Target sequence: MSVAFKSSDDLPNPSLLRIYTKAKGSHWVTTDNLVYLEAIANYTWLRWADSAPTLSPHTLKVFVNQLPLADFVRIHRRYLVNRQFILQIEVGLDGAVAHLKSGLSLPVSRRKLVSLRRQLIGIPLIKKE

Starting binder sequence: QNERLRAYVDEQLEELREIATSPELYERAKSARDRILNLPDDEFRRAFPRYLFEHQDILEEAQ

Here is the predicted structure of the unmutated complex.
């Protein structure tokens, strides 16, 4: 089970999540290295920068409600992305693509692009030709 | 719906091919994919969560 722990003024800076893995059982991890979350059926993959992905039985909506909006952007119905890992957003006629620093590309829904302008401040937008 | 999830299973095998360090891990993933893709739609949907956990185990071993 993954449960977000919201930061308080007296806690370390990064948000914490409680996750379950077969190897370690239930334990707390920081979200600094959480690159993006991917919805699949009623499950959520948590994709980390330097470790194997973990599978959560919680839906993506649970994480959208728990993770800080300053750090995590819902770019698509299936993707919630840590903005620290977004290199640039490429905008075209058919929609947009978020290019991550790892080289991975994730779709940005056209409707989300309009609503997300404030959360995307500081991220380069480039036009696809 | 099941068509998207079936395509997702194939995508996961391709993703593993790029990072797999051993033929054994790749063959385990391919076997898991083959088993679930051989199921009819109602059985496929019920088996999908187990497939995800099996694939997670393989990905942990590939790290």
């Amino acid at each position: 089970m993954s449960v977000a722990f919201k930061s308080s003024d007296d806690l370390p800076n990064p948000s914490l999540l409680r996750i379950y893995t077969k190897a370690k059982g239930s334990h707390w991890v920081t979200t600094d290295n959480l690159v993006y979350l991917e919805a699949i059926a009623n499950y959520t993959w948590l994709r980390w920068a330097d470790s194997a992905p973990t599978l959560s039985p919680h839906t993506l909506k649970v994480f959208v409600n728990q993770l800080p909006l300053a750090d995590f952007v819902r770019i698509h119905r299936r993707y919630l992305v840590n903005r620290q890992f977004i290199l640039q957003i490429e905008v075209g006629l058919d929609g947009a693509v978020a290019h991550l620093k790892s080289g991975l590309s994730l779709p940005v829904s056209r409707r989300k692009l309009v609503s997300l302008r404030r959360q995307l401040i500081g991220i380069p937008l480039i036009k696809k030709e | 719906q099941n068509e998207r999830l079936r395509a997702y299973v194939d995508e996961q095998l391709e993703e593993l091919r790029e990072i797999a360090t051993s033929p054994e891990l790749y063959e385990r993933a391919k076997s898991a994919r083959d088993r679930i893709l051989n199921l009819p739609d109602d059985e496929f949907r019920r088996a999908f969560p187990r497939y995800l956990f099996e694939h997670q185990d393989i990905l942990e071993e590939a790290q």

The target is a LytR/AlgR family response regulator transcription factor from Spirosoma, possibly a single domain of it, and the binder is a 63-residue helical miniprotein. The site is a strand surface where the target's I40, Y43, W45 and L55 offer nonpolar packing, with charged K22, E38, R47 and R78 and the loop residues S51 to P53 nearby. The binder meets it with helices 1 and 3. All structures and binding effects here are computed, not measured. Each candidate is built on the baseline, the best design up to that point.

How does L59F affect binding strength? The binder's L59, in helix 3, rests against the target's P53.

Result: Predicted binding strength decreases. No reliable pose emerges, so the cause is uncertain, though the larger ring may be hard to accommodate in this design.

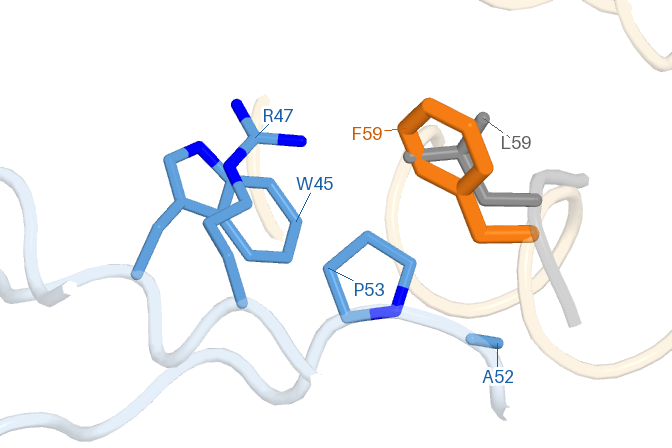
L59F near the target's W45, R47, A52 and P53, with the old side chain gray, the new one orange and target residues blue. In every panel, a dashed line is a polar contact in that particular model; only those that persist from model to model count as bonds in the text.

Does Y8R leave the binder binding better or worse? Y8, in helix 1, lies against the target's E38 and I40 and hydrogen-bonds to W45.

Result: Worse, by prediction, with no dependable pose. Losing the tyrosine's packing and hydrogen bond may cost more than arginine returns in this setting.

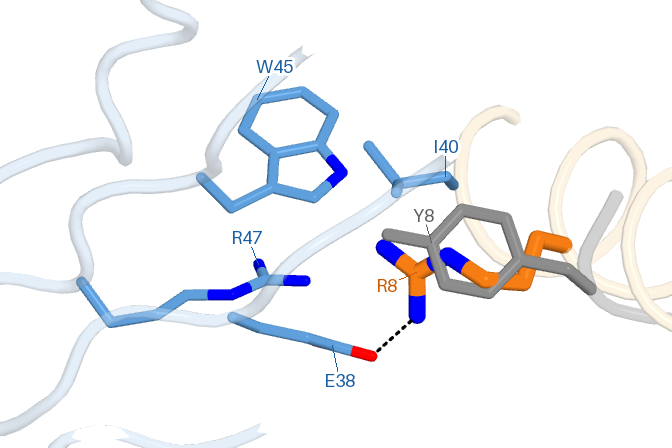
Y8R with the target's E38, I40, W45 and R47.

Would you expect I19V, L59F and E60L together to loosen the hold? I19, in helix 1, has no lasting target contact. In helix 3, L59 meets the target's P53 and E60 grazes T21 and A52.

Result: Yes, the modelled hold loosens, and the pose is uncertain. The other two mutations fail to rescue L59F here.

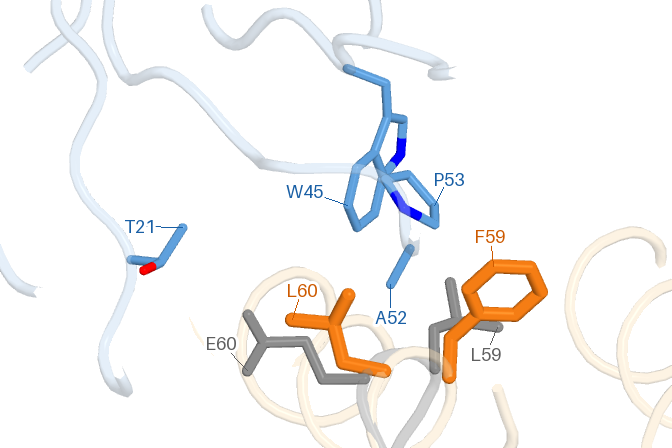
E60L and L59F overlaid on the baseline pose, near the target's T21, W45, A52 and P53.

What's the likely effect of Q63A? The binder's last residue sits against the target's S51 and A52.

Result: Likely a loss in binding. The complex cannot be modelled with confidence, but alanine may be too short to reach this loop.

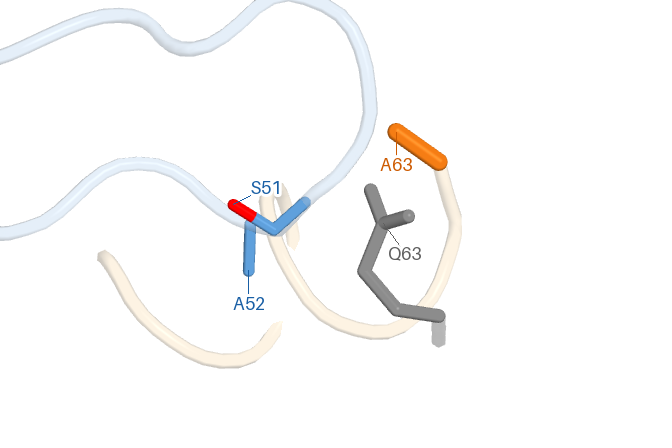
Q63A overlaid on the baseline pose, beside the target's S51 and A52.

What do F48E, D57S and L59F, all in helix 3, do to binding strength? F48 covers the target's I40 and A41, D57 forms a salt bridge with K22, and L59 touches P53.

Result: Computed binding strength falls, and no clear pose forms. A charge on a nonpolar patch and a lost salt bridge are both plausible costs, but L59F alone already loses ground.

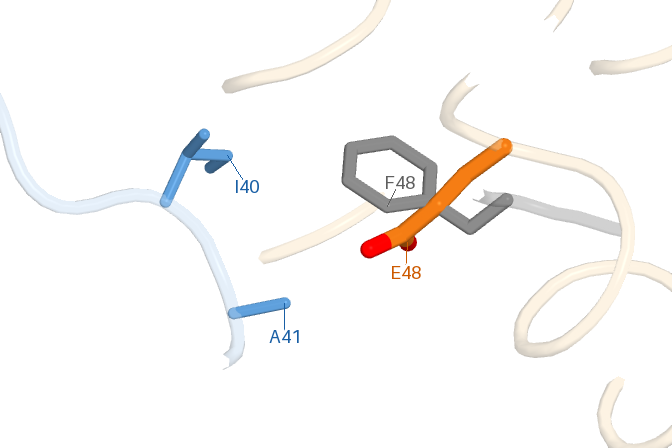
F48E overlaid on the baseline pose, by the target's I40 and A41.

Is binding better or worse with H55Q? The binder's H55, in helix 3, makes no consistent contact with the target.

Result: Far better in the prediction, and H55Q enters the baseline. The binder's Q55 now lies against the target's W45. A flexible glutamine seems able to settle on the indole ring where histidine does not.

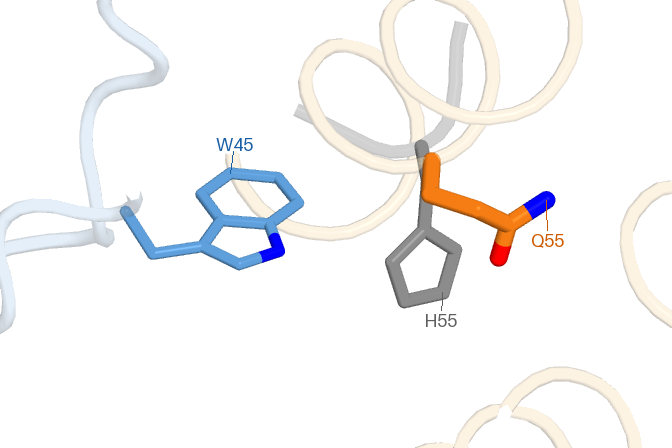
H55Q next to the target's W45.

Should L5I, Y8L and P49R weaken the grip? In helix 1, L5 and Y8 both touch the target's I40, and Y8 hydrogen-bonds to W45. P49, in helix 3, leans on Y43.

Result: Yes, the predicted grip is much weaker, with no trustworthy pose. Leucine cannot keep the hydrogen bond, but three interface positions change at once and none can be singled out.

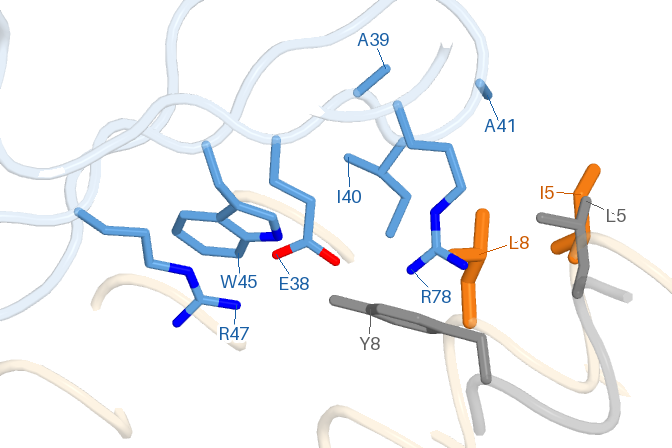
Y8L and L5I near the target's E38, I40, W45 and R47.

What is Y8R likely to do now that the binder carries Q55? Y8 currently contacts the target's I40 and hydrogen-bonds to W45.

Result: Likely a gain in binding, and Y8R is carried forward. R8 lies along the target's E38 and I40 and forms a salt bridge with E38, apparently outweighing the nearby positive charge of R47. The binder's L59 also reaches W45. Since this mutation hurts the starting design, Q55 may supply the hold on W45 that makes the tyrosine dispensable.

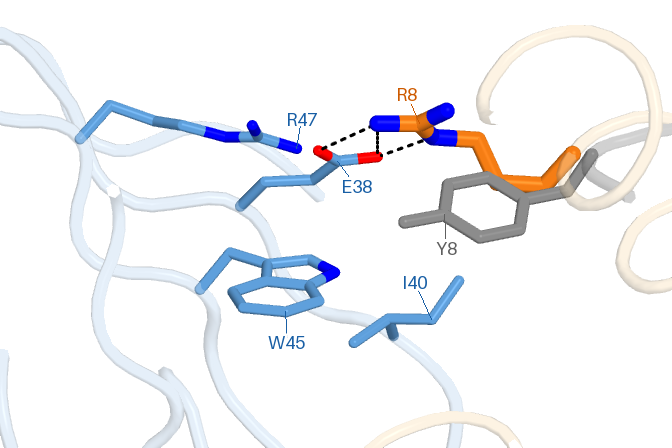
Y8R among the target's E38, I40, W45 and R47.

How does binding strength respond to Q55N? The binder's Q55 rests on the target's W45.

Result: Predicted strength drops sharply, and the pose becomes unreliable. Asparagine keeps the amide but is one carbon shorter, which suggests that reach matters. It is also less at home in a helix.

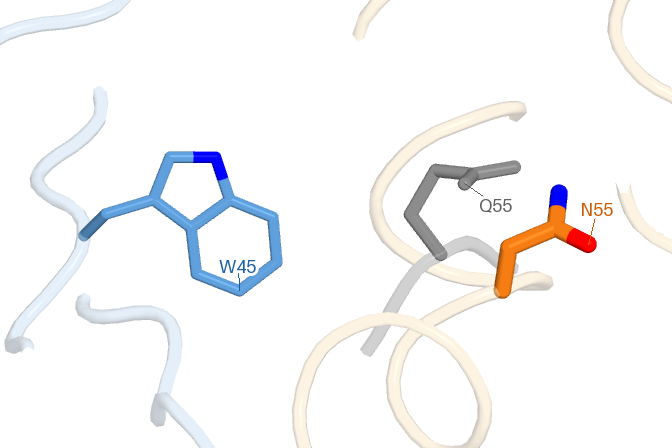
Q55N overlaid on the baseline pose, beside the target's W45.

With R8L, does the binder hold the target better or worse than the baseline does? R8 contacts the target's E38 and I40, pairing with the charge of E38 while sitting close to R47.

Result: Much worse, as computed, with no convincing pose. Leucine removes any repulsion from R47, but it offers neither arginine's salt bridge nor tyrosine's hydrogen bond, so nonpolar packing alone appears insufficient.

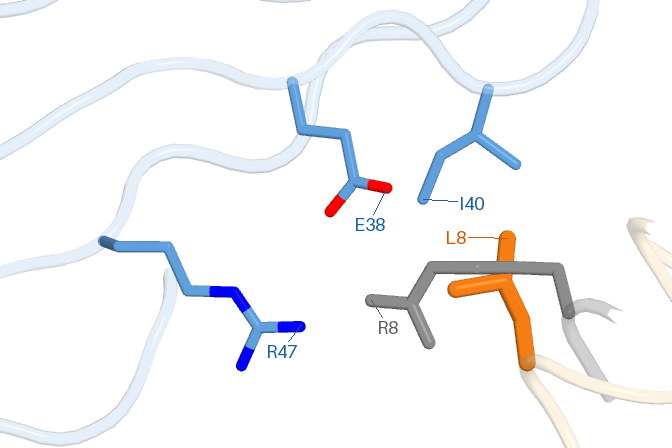
R8L with the target's E38, I40 and R47.

Would R45K loosen the hold? The binder's R45, in helix 3, only brushes the target's A41.

Result: No, the modelled hold is about the same, and the baseline keeps R45. Lysine makes no lasting contact, so this conservative swap at the rim probably has little to alter.

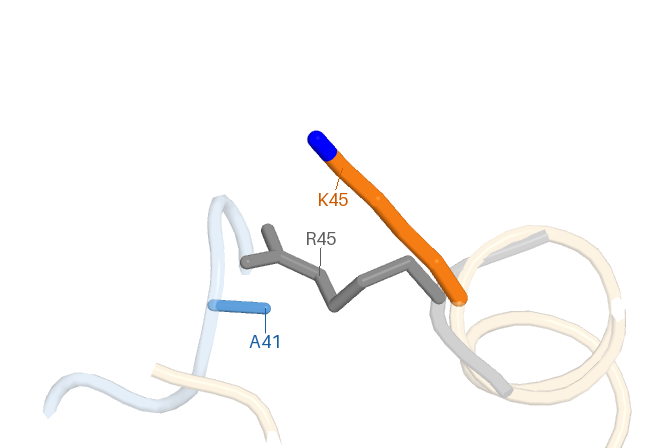
R45K near the target's A41.

What effect is expected from F53M? The binder's F53, in helix 3, sits against the target's Y43 and L55.

Result: Likely a large loss in binding. M53 keeps Y43 but loses L55. The binder's E60 gains contact with the target's T21 and a hydrogen bond to the K22 backbone, without making up the difference. The broad ring probably spans this patch better than a slender methionine.

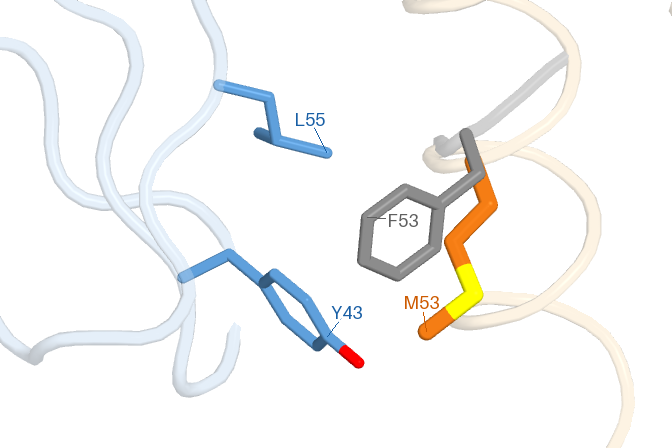
F53M with the target's Y43 and L55.

What is the impact of L5A, F48N and L59V on binding strength? L5 touches the target's I40, F48 covers I40 and A41, and L59 meets W45 and P53.

Result: Predicted strength decreases greatly, and no firm pose is found. Each mutation takes away nonpolar bulk, which probably thins the packing, though their separate costs are unknown.

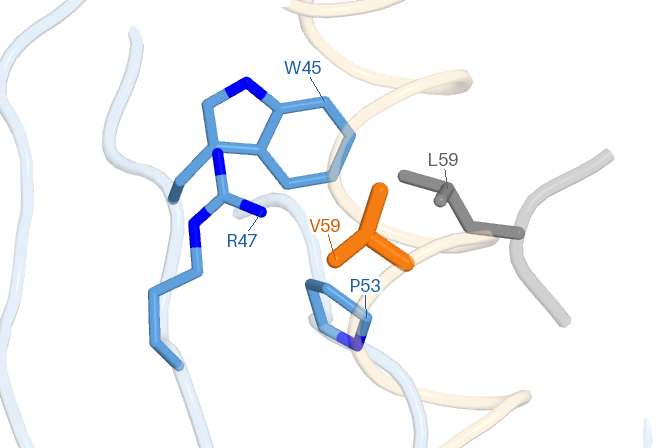
L59V overlaid on the baseline pose, near the target's W45, R47 and P53.

Do R8N, L52M and E60Q leave binding better or worse? R8 touches the target's I40 and pairs with E38. L52, in helix 3, nestles among I40, Y43, W45 and L55, while E60 skims A52.

Result: Far worse, by prediction. N8 retains only I40, and both M52 and the binder's Q55 lose the target's W45. Q60 hydrogen-bonds to the P53 backbone, L5 gains A41 and Q56 gains T54. These additions seem a poor trade for the salt bridge and tryptophan packing, but no single mutation can be blamed.

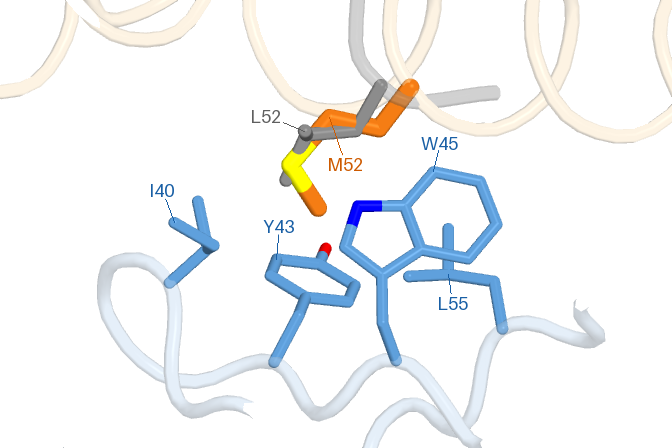
L52M among the target's I40, Y43, W45 and L55.

Would you expect I19V, L59F and E60L to loosen the hold of a binder carrying R8 and Q55? I19 has no regular target contact, L59 touches the target's W45 and P53, and E60 grazes A52.

Result: No, the computed hold tightens, and all three join the baseline. F59 keeps P53 but leaves W45, L60 still only skims A52, and V19 stays clear of the target. Elsewhere, the binder's Q12 gains a hydrogen bond to W45 and Q56 settles against T54, hinting at a subtle reseating. Credit belongs to the set, which hurts the starting design and so seems to depend on the mutations adopted since.

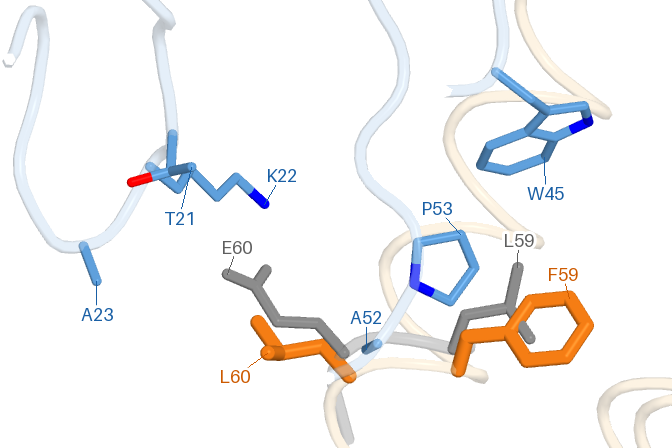
L59F and E60L near the target's T21, K22, W45, A52 and P53.

What is the likely effect of D42E? The binder's D42, in helix 3, has no stable contact with the target.

Result: Likely no real change in binding, so D42 stays. Glutamate keeps the charge and likewise stays off the target.

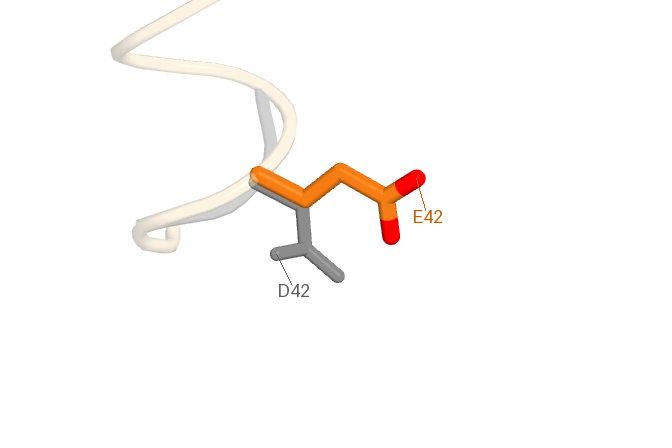
D42E, with no target residue near enough to draw.

How do D10E, S31A and D42E change binding strength? They lie in helices 1, 2 and 3 respectively, and none of the original residues consistently touches the target.

Result: Predicted strength decreases. The new side chains make no lasting contact either, although the binder's R4 now approaches the like-charged target residue R77. D42E alone is neutral, which points to the other two or the combination, but the contacts offer no firm explanation.

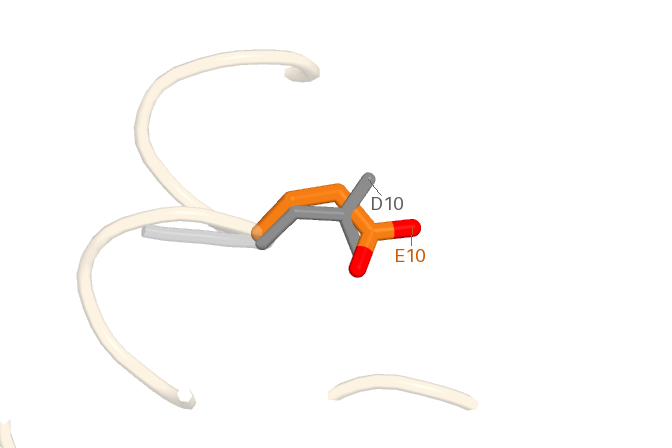
D10E, with no target residue within drawing range.

Is binding better or worse after E18A? The binder's E18, in helix 1, makes no sustained target contact.

Result: Neither; modelled binding looks about equal, and the baseline stands. Alanine suits a helix and has no interface contact to replace here.

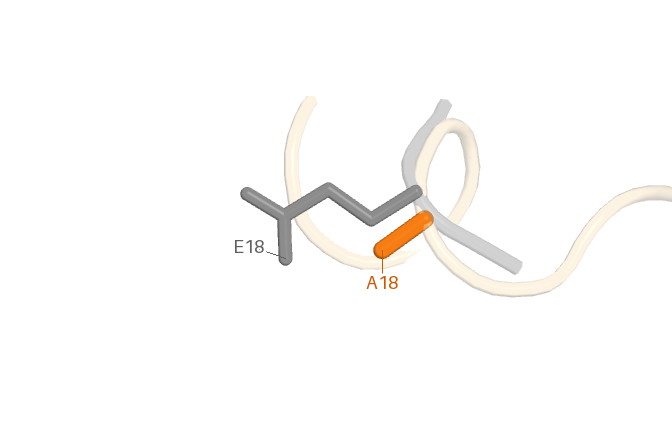
E18A, with no target residue close enough to show.

Should R8L, F53R and Q56F loosen the hold? R8 touches the target's I40 and pairs with E38, and F53 covers Y43 and L55. Q56, in helix 3, lies against W45, T54 and L55 and hydrogen-bonds to the L55 backbone.

Result: Yes, the predicted hold loosens greatly, leaving no credible pose. R8L alone is already very costly. Charging a nonpolar contact and losing a backbone hydrogen bond may add to the damage, but their shares are unknown.

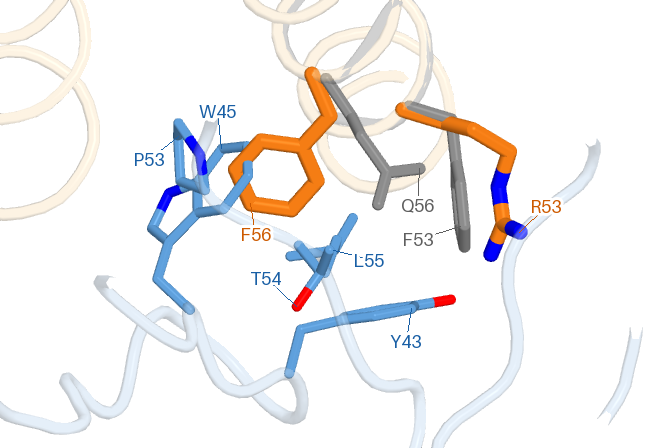
Q56F and F53R overlaid on the baseline pose, by the target's Y43, W45, P53, T54 and L55.

The best design carries Y8R, I19V, H55Q, L59F and E60L. It is predicted to bind far better than the starting design, with a confidently modelled interface.

Final binder sequence: QNERLRARVDEQLEELREVATSPELYERAKSARDRILNLPDDEFRRAFPRYLFEQQDIFLEAQ

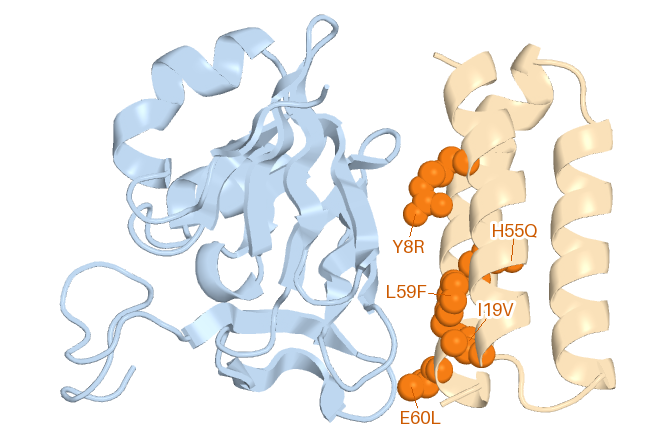
The final complex, with the target pale blue, the binder pale orange and side chains that differ from the start as orange spheres.

So what does this target want from a binder? The predictions favor a nonpolar core on helix 3, with F48, P49, L52 and an aromatic F53 covering the target's I40, A41, Y43 and L55. They also favor long polar side chains around the target's W45: glutamine at binder position 55 above all, accompanied by Q12 and by Q56, which also bonds to the target's L55 backbone. Salt bridges frame the patch, from the binder's R8, E15 and D57 to the target's E38, R47 and K22 respectively. At the end of the helix, F59 meets the target's P53 and the binder's Q63 bonds to the A52 backbone.

Context matters, since R8 helps only once Q55 is present, and V19, F59 and L60 help as a set only with both in place. The predictions argue against leucine at binder position 8, methionine at 53, histidine or asparagine at 55, alanine at 63, and stripping nonpolar bulk from several contacts at once. Single swaps at the peripheral positions 18, 42 and 45 bring no predicted benefit.